The target is a helical pentacotripeptide-repeat region from a PRORP domain-containing protein of Oryza, the rice genus. The site spans neighboring helices and a loop, mixing greasy and charged side chains.

Target sequence: MVQRLVSALPLIAGYAKIGCSGKALEAFHSMLDDRIKPDEFTMAGVLSACAQLGSLEQARKVHSFIIQHRIRKNHFVLNGLVDMFAKCDDLAFARKIFDNMQWRNTECWNLMISALSTHG

Starting antibody Fv: VH: QVQLVQSGAEVKKPGSSVKVSCKASGGNFGLLTISWVRQAPGQGLEWMGRIRPLLDRANYAQKFQGRVTITADESTSTAYMELSSLRSEDTAVYYCASPDIELSDNDFILAIWGQGTMVTVSS VL: DIQMTQSPSSLSASVGDRVTITCRASQGINKYLAWYQQKPGKAPKLLIYDASTLQTGVPSRFSGSGSGTDFTFTISSLQPEDIATYYCQQAYSALLTFGGGTKVEIK

Co-folded model of the target and the binder:
Amino acid sequence: MVQRLVSALPLIAGYAKIGCSGKALEAFHSMLDDRIKPDEFTMAGVLSACAQLGSLEQARKVHSFIIQHRIRKNHFVLNGLVDMFAKCDDLAFARKIFDNMQWRNTECWNLMISALSTHG
Amino acid sequence: QVQLVQSGAEVKKPGSSVKVSCKASGGNFGLLTISWVRQAPGQGLEWMGRIRPLLDRANYAQKFQGRVTITADESTSTAYMELSSLRSEDTAVYYCASPDIELSDNDFILAIWGQGTMVTVSS
Amino acid sequence: DIQMTQSPSSLSASVGDRVTITCRASQGINKYLAWYQQKPGKAPKLLIYDASTLQTGVPSRFSGSGSGTDFTFTISSLQPEDIATYYCQQAYSALLTFGGGTKVEIK
Repeated sequence: MVQRLVSALPLIAGYAKIGCSGKALEAFHSMLDDRIKPDEFTMAGVLSACAQLGSLEQARKVHSFIIQHRIRKNHFVLNGLVDMFAKCDDLAFARKIFDNMQWRNTECWNLMISALSTHG
Repeated sequence: QVQLVQSGAEVKKPGSSVKVSCKASGGNFGLLTISWVRQAPGQGLEWMGRIRPLLDRANYAQKFQGRVTITADESTSTAYMELSSLRSEDTAVYYCASPDIELSDNDFILAIWGQGTMVTVSS
Repeated sequence: DIQMTQSPSSLSASVGDRVTITCRASQGINKYLAWYQQKPGKAPKLLIYDASTLQTGVPSRFSGSGSGTDFTFTISSLQPEDIATYYCQQAYSALLTFGGGTKVEIK
């Protein structure tokens, strides 16, 4: 993976995995302060943290950040966006992202099915 | 084409606080980084701190830690700098400034500047 | 904090002269240095970033060079409109610092 990156990247993913979304965002802030350019792996971790926070306003900002900084939207980033918007109660936008994906793995289908099952 | 427009001049007494506003237009405020820089009469430029509205996170120069608070209001696209416990040495022009993502990825390059706000502290 | 030592603090030169201003950082800052021009009563204006890259619309008589700790700003042929104070700023650390400034005047 990207084990050669500065210490902030492993912390973002690690904090997001254990539900420490605030600490994940703090690590992201430190990464930016060190002038390290975020990549798709950075943003996948940030998206996971934002999904846990459930703030639609934050979700929109992170999505706009990915666009403005031209971050590569691989399947991890796209799945992260679907999950984040679904958990932030914008199912319509989560569905829009899902429908526009060129390829969908099992995880992506599971995220959308789960979001639709809980209503919305 | 981000533009930064600041609030008007202020006259304050020692010991009081001042809150200067910086309204952004022509860009995505949530993604801007807004720095505050001051300049006392006849003196040089002094960076005070910055905020990233994306993360609602501010950094402060050590000199101002504890006296300055920088905040952002997304609904009005406005950043604020509040300086407390004012002294005569705080008489200065206060600028807000922002990087330009079209120019560089480096958030520490100040490409866009507000017009400045004169704050006068006198008894 | 990274201290930025700028010299000279002021200078006078004739129109057409070559003007050189230096800026020294207290530690290595790679190429992360900016130069600003400030005219009286106005906000600073970015001229150069990343030590040597000219901002769009900046006349080619302005140039910058250097890396690490030692940086130079040059006006190849001073013009009357170049009367201003010039500042360097390190863009390396999250705690930004400026040089003390150089006031440029016409003889």

Numbering runs sequentially along each chain. H: and L: mark the antibody's heavy and light chains, and unprefixed residues belong to the target. Every structure and binding effect here is predicted, not measured. Each trial mutates the incumbent, the best design so far, and is compared with it.

Q: What does H:G30S/L:A91P/L:L96Y do? H:Gly30 in CDR-H1 grazes Lys61. In CDR-L3, L:Ala91 brushes Arg35 and L:Leu96 has no steady partner.

A: Predicted affinity increases sharply, making this the incumbent. H:Ser30 rests against Lys61, L:Pro91 forms a backbone hydrogen bond to Arg35, and L:Tyr96 makes no lasting contact. Elsewhere, H:Leu54 gains a backbone bond to Lys61 and H:Arg57 reaches Gly22 and Leu25, while H:Ile101 and L:Tyr92 loosen their hold. Replacing glycine and adding proline may steady the loops, but no mutation can be credited alone.

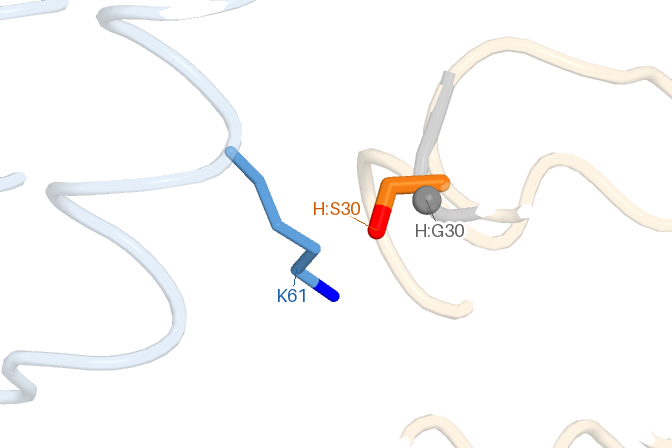
H:G30S beside Lys61, with the old side chain gray, the new one orange and the target blue. Dashes in these pictures mark polar contacts in a single prediction; the text goes by what most predictions agree on, which may be fewer bonds.

Q: How does H:R52K/H:L55M/H:R57H fare in CDR-H2? H:Arg52 salt-bridges Asp33 and lies against His29 and Leu32. H:Leu55 touches Phe28 and His29. H:Arg57 hydrogen-bonds to the Gly22 backbone and contacts Leu25, Glu26 and His29.

A: It scores far below the incumbent, with no reliable placement on the target. Lysine keeps the charge but lacks arginine's flat, hydrogen-bonding tip, and histidine is shorter, so the grip around His29 may suffer.

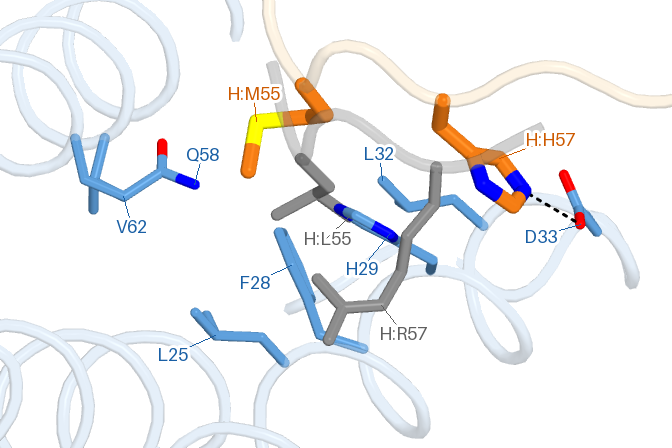
H:L55M/H:R57H near Leu25, Phe28 and His29.

Q: What about H:L31F/H:R50S/H:F108M? H:Leu31 in CDR-H1 nestles against Ser64, Phe65 and Gln68, H:Arg50 in CDR-H2 salt-bridges Asp33, and H:Phe108 in CDR-H3 covers Asp33 and Arg35.

A: The calculation strongly disfavors it and leaves the binding geometry uncertain. Serine cannot pair charges with Asp33, a plausible cost, though either other mutation could contribute.

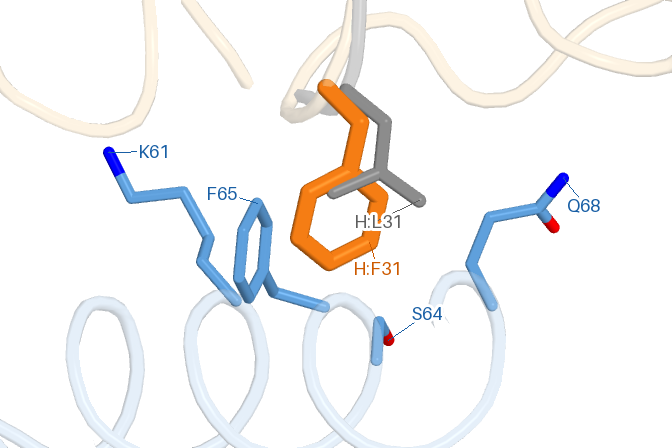
H:L31F near Ser64, Phe65 and Gln68, laid onto the earlier design's pose.

Q: And H:L31F/H:R52I? The leucine sits by Phe65, and the arginine spans His29, Leu32 and Asp33.

A: This pair is predicted to bind much more weakly, without a trustworthy pose. Isoleucine offers Asp33 no charge, and phenylalanine may be too bulky for the leucine's spot.

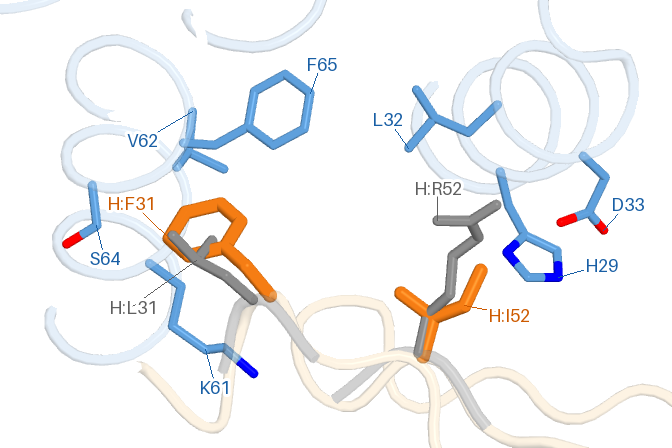
H:L31F/H:R52I near His29, Asp33 and Phe65, laid onto the earlier design's pose.

Q: What happens with H:F108I/L:Y92P? H:Phe108 lies over Asp33 and Arg35, while L:Tyr92 in CDR-L3 only skims Arg35.

A: Predicted affinity decreases steeply, and no clear docking emerges. Isoleucine lacks a flat ring to lay against Arg35, and a second consecutive proline could distort CDR-L3.

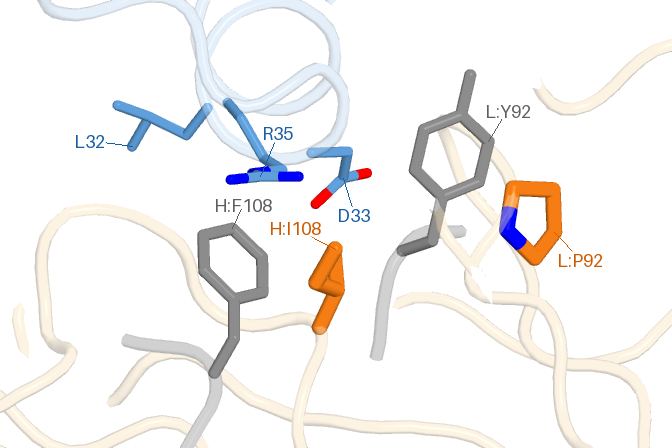
H:F108I/L:Y92P near Leu32, Asp33 and Arg35.

Q: Where does H:L31P/H:P53A/H:F108N lead? H:Leu31 meets the Phe65 patch, H:Pro53 in CDR-H2 bonds to Lys61 through its backbone, and H:Phe108 touches Asp33 and Arg35.

A: It is predicted to be strongly deleterious, and the model cannot place it confidently. Two large hydrophobic side chains shrink while prolines come and go, so both packing and loop shape may be disturbed.

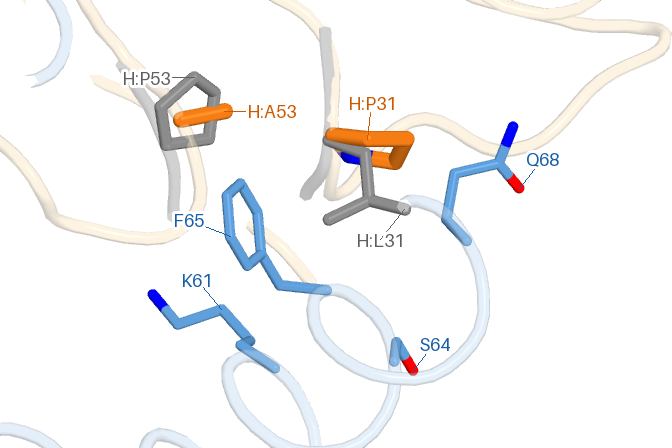
H:L31P/H:P53A near Lys61, Ser64, Phe65 and Gln68, laid onto the earlier design's pose.

Q: What comes of H:P53T/L:P91A? These prolines make backbone hydrogen bonds to Lys61 and Arg35, respectively.

A: The pair scores above the incumbent and replaces it. H:Thr53 and L:Ala91 keep the same bonds, so neither bond requires proline. The contacts do not explain the gain.

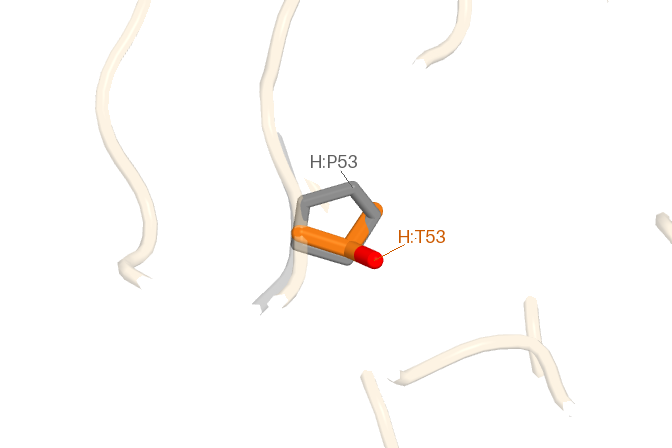
H:P53T, with no target residue close enough to be drawn.

Q: How about H:R57Q/H:F108Y? H:Arg57 runs along Gly22, Leu25 and His29 and, in this incumbent, salt-bridges Glu26. H:Phe108 still covers Asp33 and Arg35.

A: Predicted binding is far weaker, with the pose unresolved. Glutamine gives up arginine's reach and charge. Tyrosine keeps the ring, but its hydroxyl may not fit.

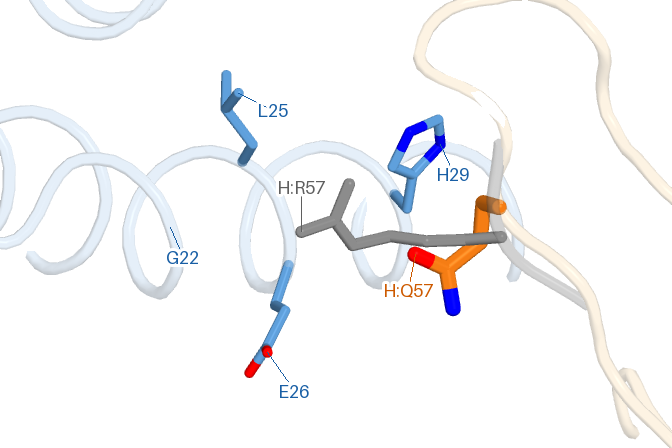
H:R57Q near Gly22, Leu25, Glu26 and His29.

Q: What is the effect of H:I101R/L:A91P? H:Ile101 in CDR-H3 hardly reaches Gln68, and the L:Ala91 backbone bonds to Arg35.

A: This variant is predicted to bind more tightly and becomes the incumbent. H:Arg101 settles against Gln68, L:Pro91 keeps the Arg35 bond, and L:Tyr92 adds its own backbone bond there. A long side chain with a polar tip plausibly suits Gln68, though the proline may share the credit.

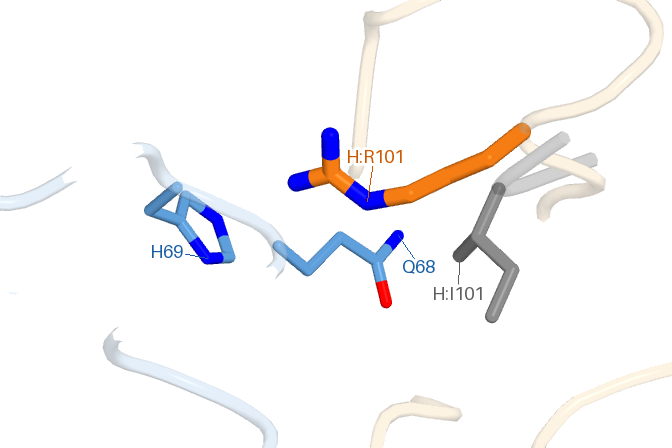
H:I101R near Gln68 and His69.

Q: What does H:S30D/H:R52A/L:Y32T bring? H:Ser30 touches Lys61, H:Arg52 bonds to His29 and Asp33, and L:Tyr32 in CDR-L1 leans on Arg35.

A: The result scores far below the incumbent and lacks a dependable pose. Aspartate might complement Lys61, but truncating the arginine and removing the tyrosine ring probably cost more.

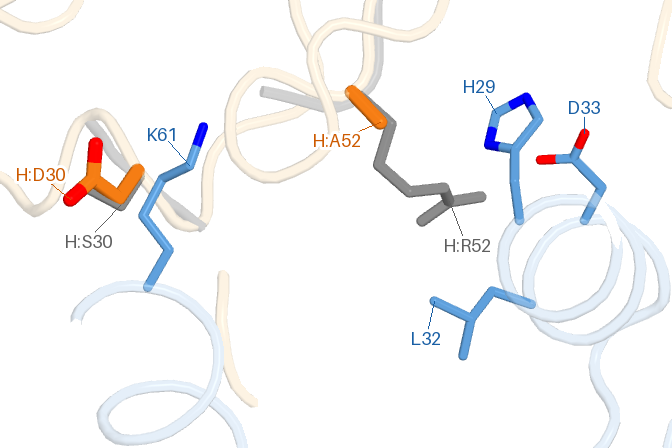
H:R52A/H:S30D near His29, Asp33 and Lys61, laid onto the earlier design's pose.

Q: How does H:R52N/H:L55Y compare? Both original residues contact His29, with the arginine also reaching Leu32 and Asp33, and the leucine Phe28.

A: It is heavily disfavored by the calculation, which finds no convincing arrangement. Asparagine can hydrogen-bond but is short and neutral, and tyrosine may crowd Phe28.

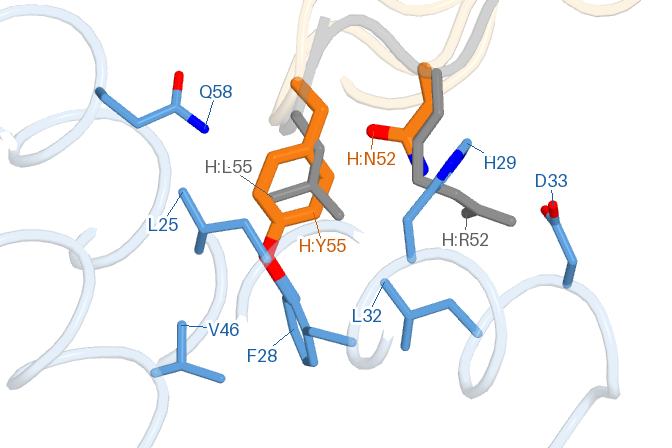
H:L55Y/H:R52N near Phe28, His29, Leu32 and Asp33.

Q: What follows from H:S30G/H:L54I? H:Ser30 rests on Lys61. H:Leu54 in CDR-H2 fits against Lys61, Val62 and Phe65, with a backbone bond to Gln58.

A: Predicted affinity decreases markedly. H:Gly30 only grazes Lys61, H:Ile54 keeps its other partners but loses Val62, and H:Arg57 releases Gly22. Isoleucine branches closer to the backbone, perhaps limiting its reach, though the glycine may also be responsible.

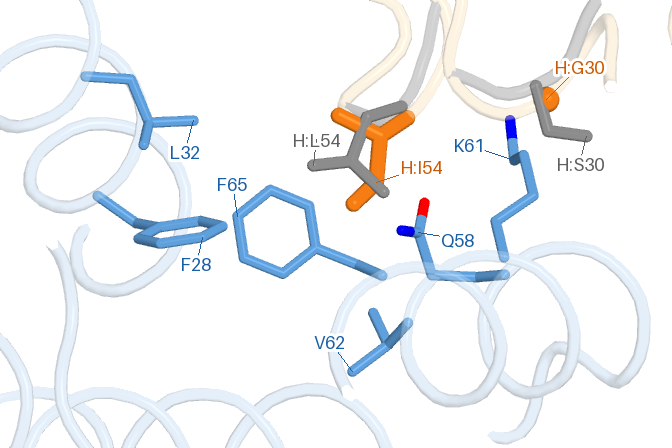
H:L54I/H:S30G near Gln58, Lys61, Val62 and Phe65.

Q: What about H:L55I/H:R57H/L:Y32F? H:Leu55 meets Phe28 and His29, H:Arg57 stretches from His29 to Gly22, and L:Tyr32 touches Arg35.

A: The combination is predicted to bind far more weakly. H:Ile55 trades Phe28 for Leu25. H:His57 hydrogen-bonds to Glu26 and His29 but misses Gly22 and Leu25, while L:Phe32 retains Arg35. Framework H:Glu74 gains contact with Lys61, but H:Asn59 loses its bond to His29 and L:Ala94 leaves Asp33. The new bonds apparently cannot offset the altered CDR-H2 fit.

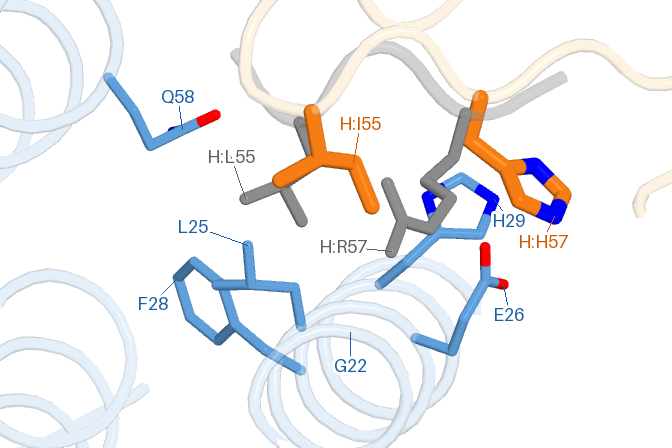
H:R57H/H:L55I near Gly22, Leu25, Glu26, Phe28 and His29.

Q: How does H:T53I/L:P91A fare? H:Thr53 and L:Pro91 hold Lys61 and Arg35, respectively, through their backbones.

A: It scores below the incumbent. Both bonds persist, and Lys61 gains a backbone bond from H:Leu54 and a salt bridge from H:Glu74, but L:Tyr92 loses its bond to Arg35. That loss, or the missing threonine hydroxyl, could matter; the contacts give no clear explanation.

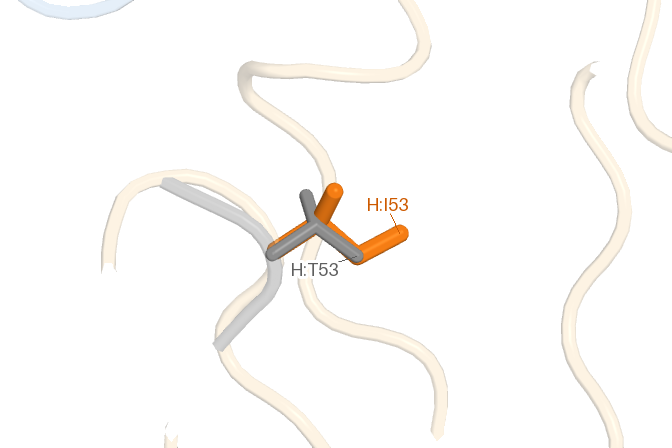
H:T53I, with no target residue near enough to be shown.

Q: What does H:S30V/H:R52Y do? The serine touches Lys61, and the arginine engages His29, Leu32 and Asp33.

A: These mutations are predicted to be highly deleterious, leaving the pose in doubt. Tyrosine supplies bulk without a positive charge for Asp33, and valine may strain CDR-H1.

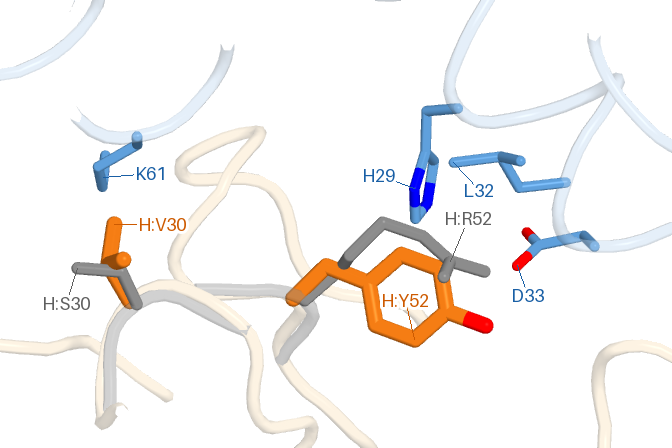
H:R52Y/H:S30V near His29, Asp33 and Lys61, laid onto the earlier design's pose.

The best design overall carries H:G30S/H:P53T/H:I101R/L:A91P/L:L96Y. It scores far above the start, with a confidently predicted interface.

Final sequence: VH: QVQLVQSGAEVKKPGSSVKVSCKASGGNFSLLTISWVRQAPGQGLEWMGRIRTLLDRANYAQKFQGRVTITADESTSTAYMELSSLRSEDTAVYYCASPDRELSDNDFILAIWGQGTMVTVSS VL: DIQMTQSPSSLSASVGDRVTITCRASQGINKYLAWYQQKPGKAPKLLIYDASTLQTGVPSRFSGSGSGTDFTFTISSLQPEDIATYYCQQPYSALYTFGGGTKVEIK

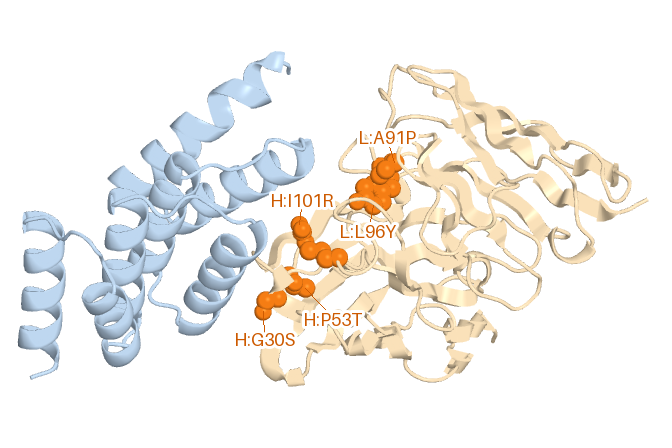
The final complex, with the target pale blue, the binder pale orange and side chains differing from the start as orange spheres.

The predictions favor a binder centered on CDR-H2, with H:Arg50 and H:Arg52 pairing with Asp33 and H:Arg57 reaching along the helix to Gly22. Leucines at H:31, H:54 and H:55 suit the greasy surfaces around Phe65, Val62 and Phe28. Arg35 is best met by the rings of H:Phe108 and L:Tyr32, plus backbone bonds from L:Pro91 and L:Tyr92. The favored additions include small polar residues at H:30 and H:53, by Lys61, and a long arginine at H:101 for Gln68.

Because mutations always come in groups, individual preferences remain inferences. Still, every variant replacing H:Arg52, H:Arg57, H:Phe108 or one of those leucines scores far lower. The calculations argue against shortening or neutralizing those arginines, and against assuming that lookalikes, such as lysine for arginine or isoleucine for leucine, will fit.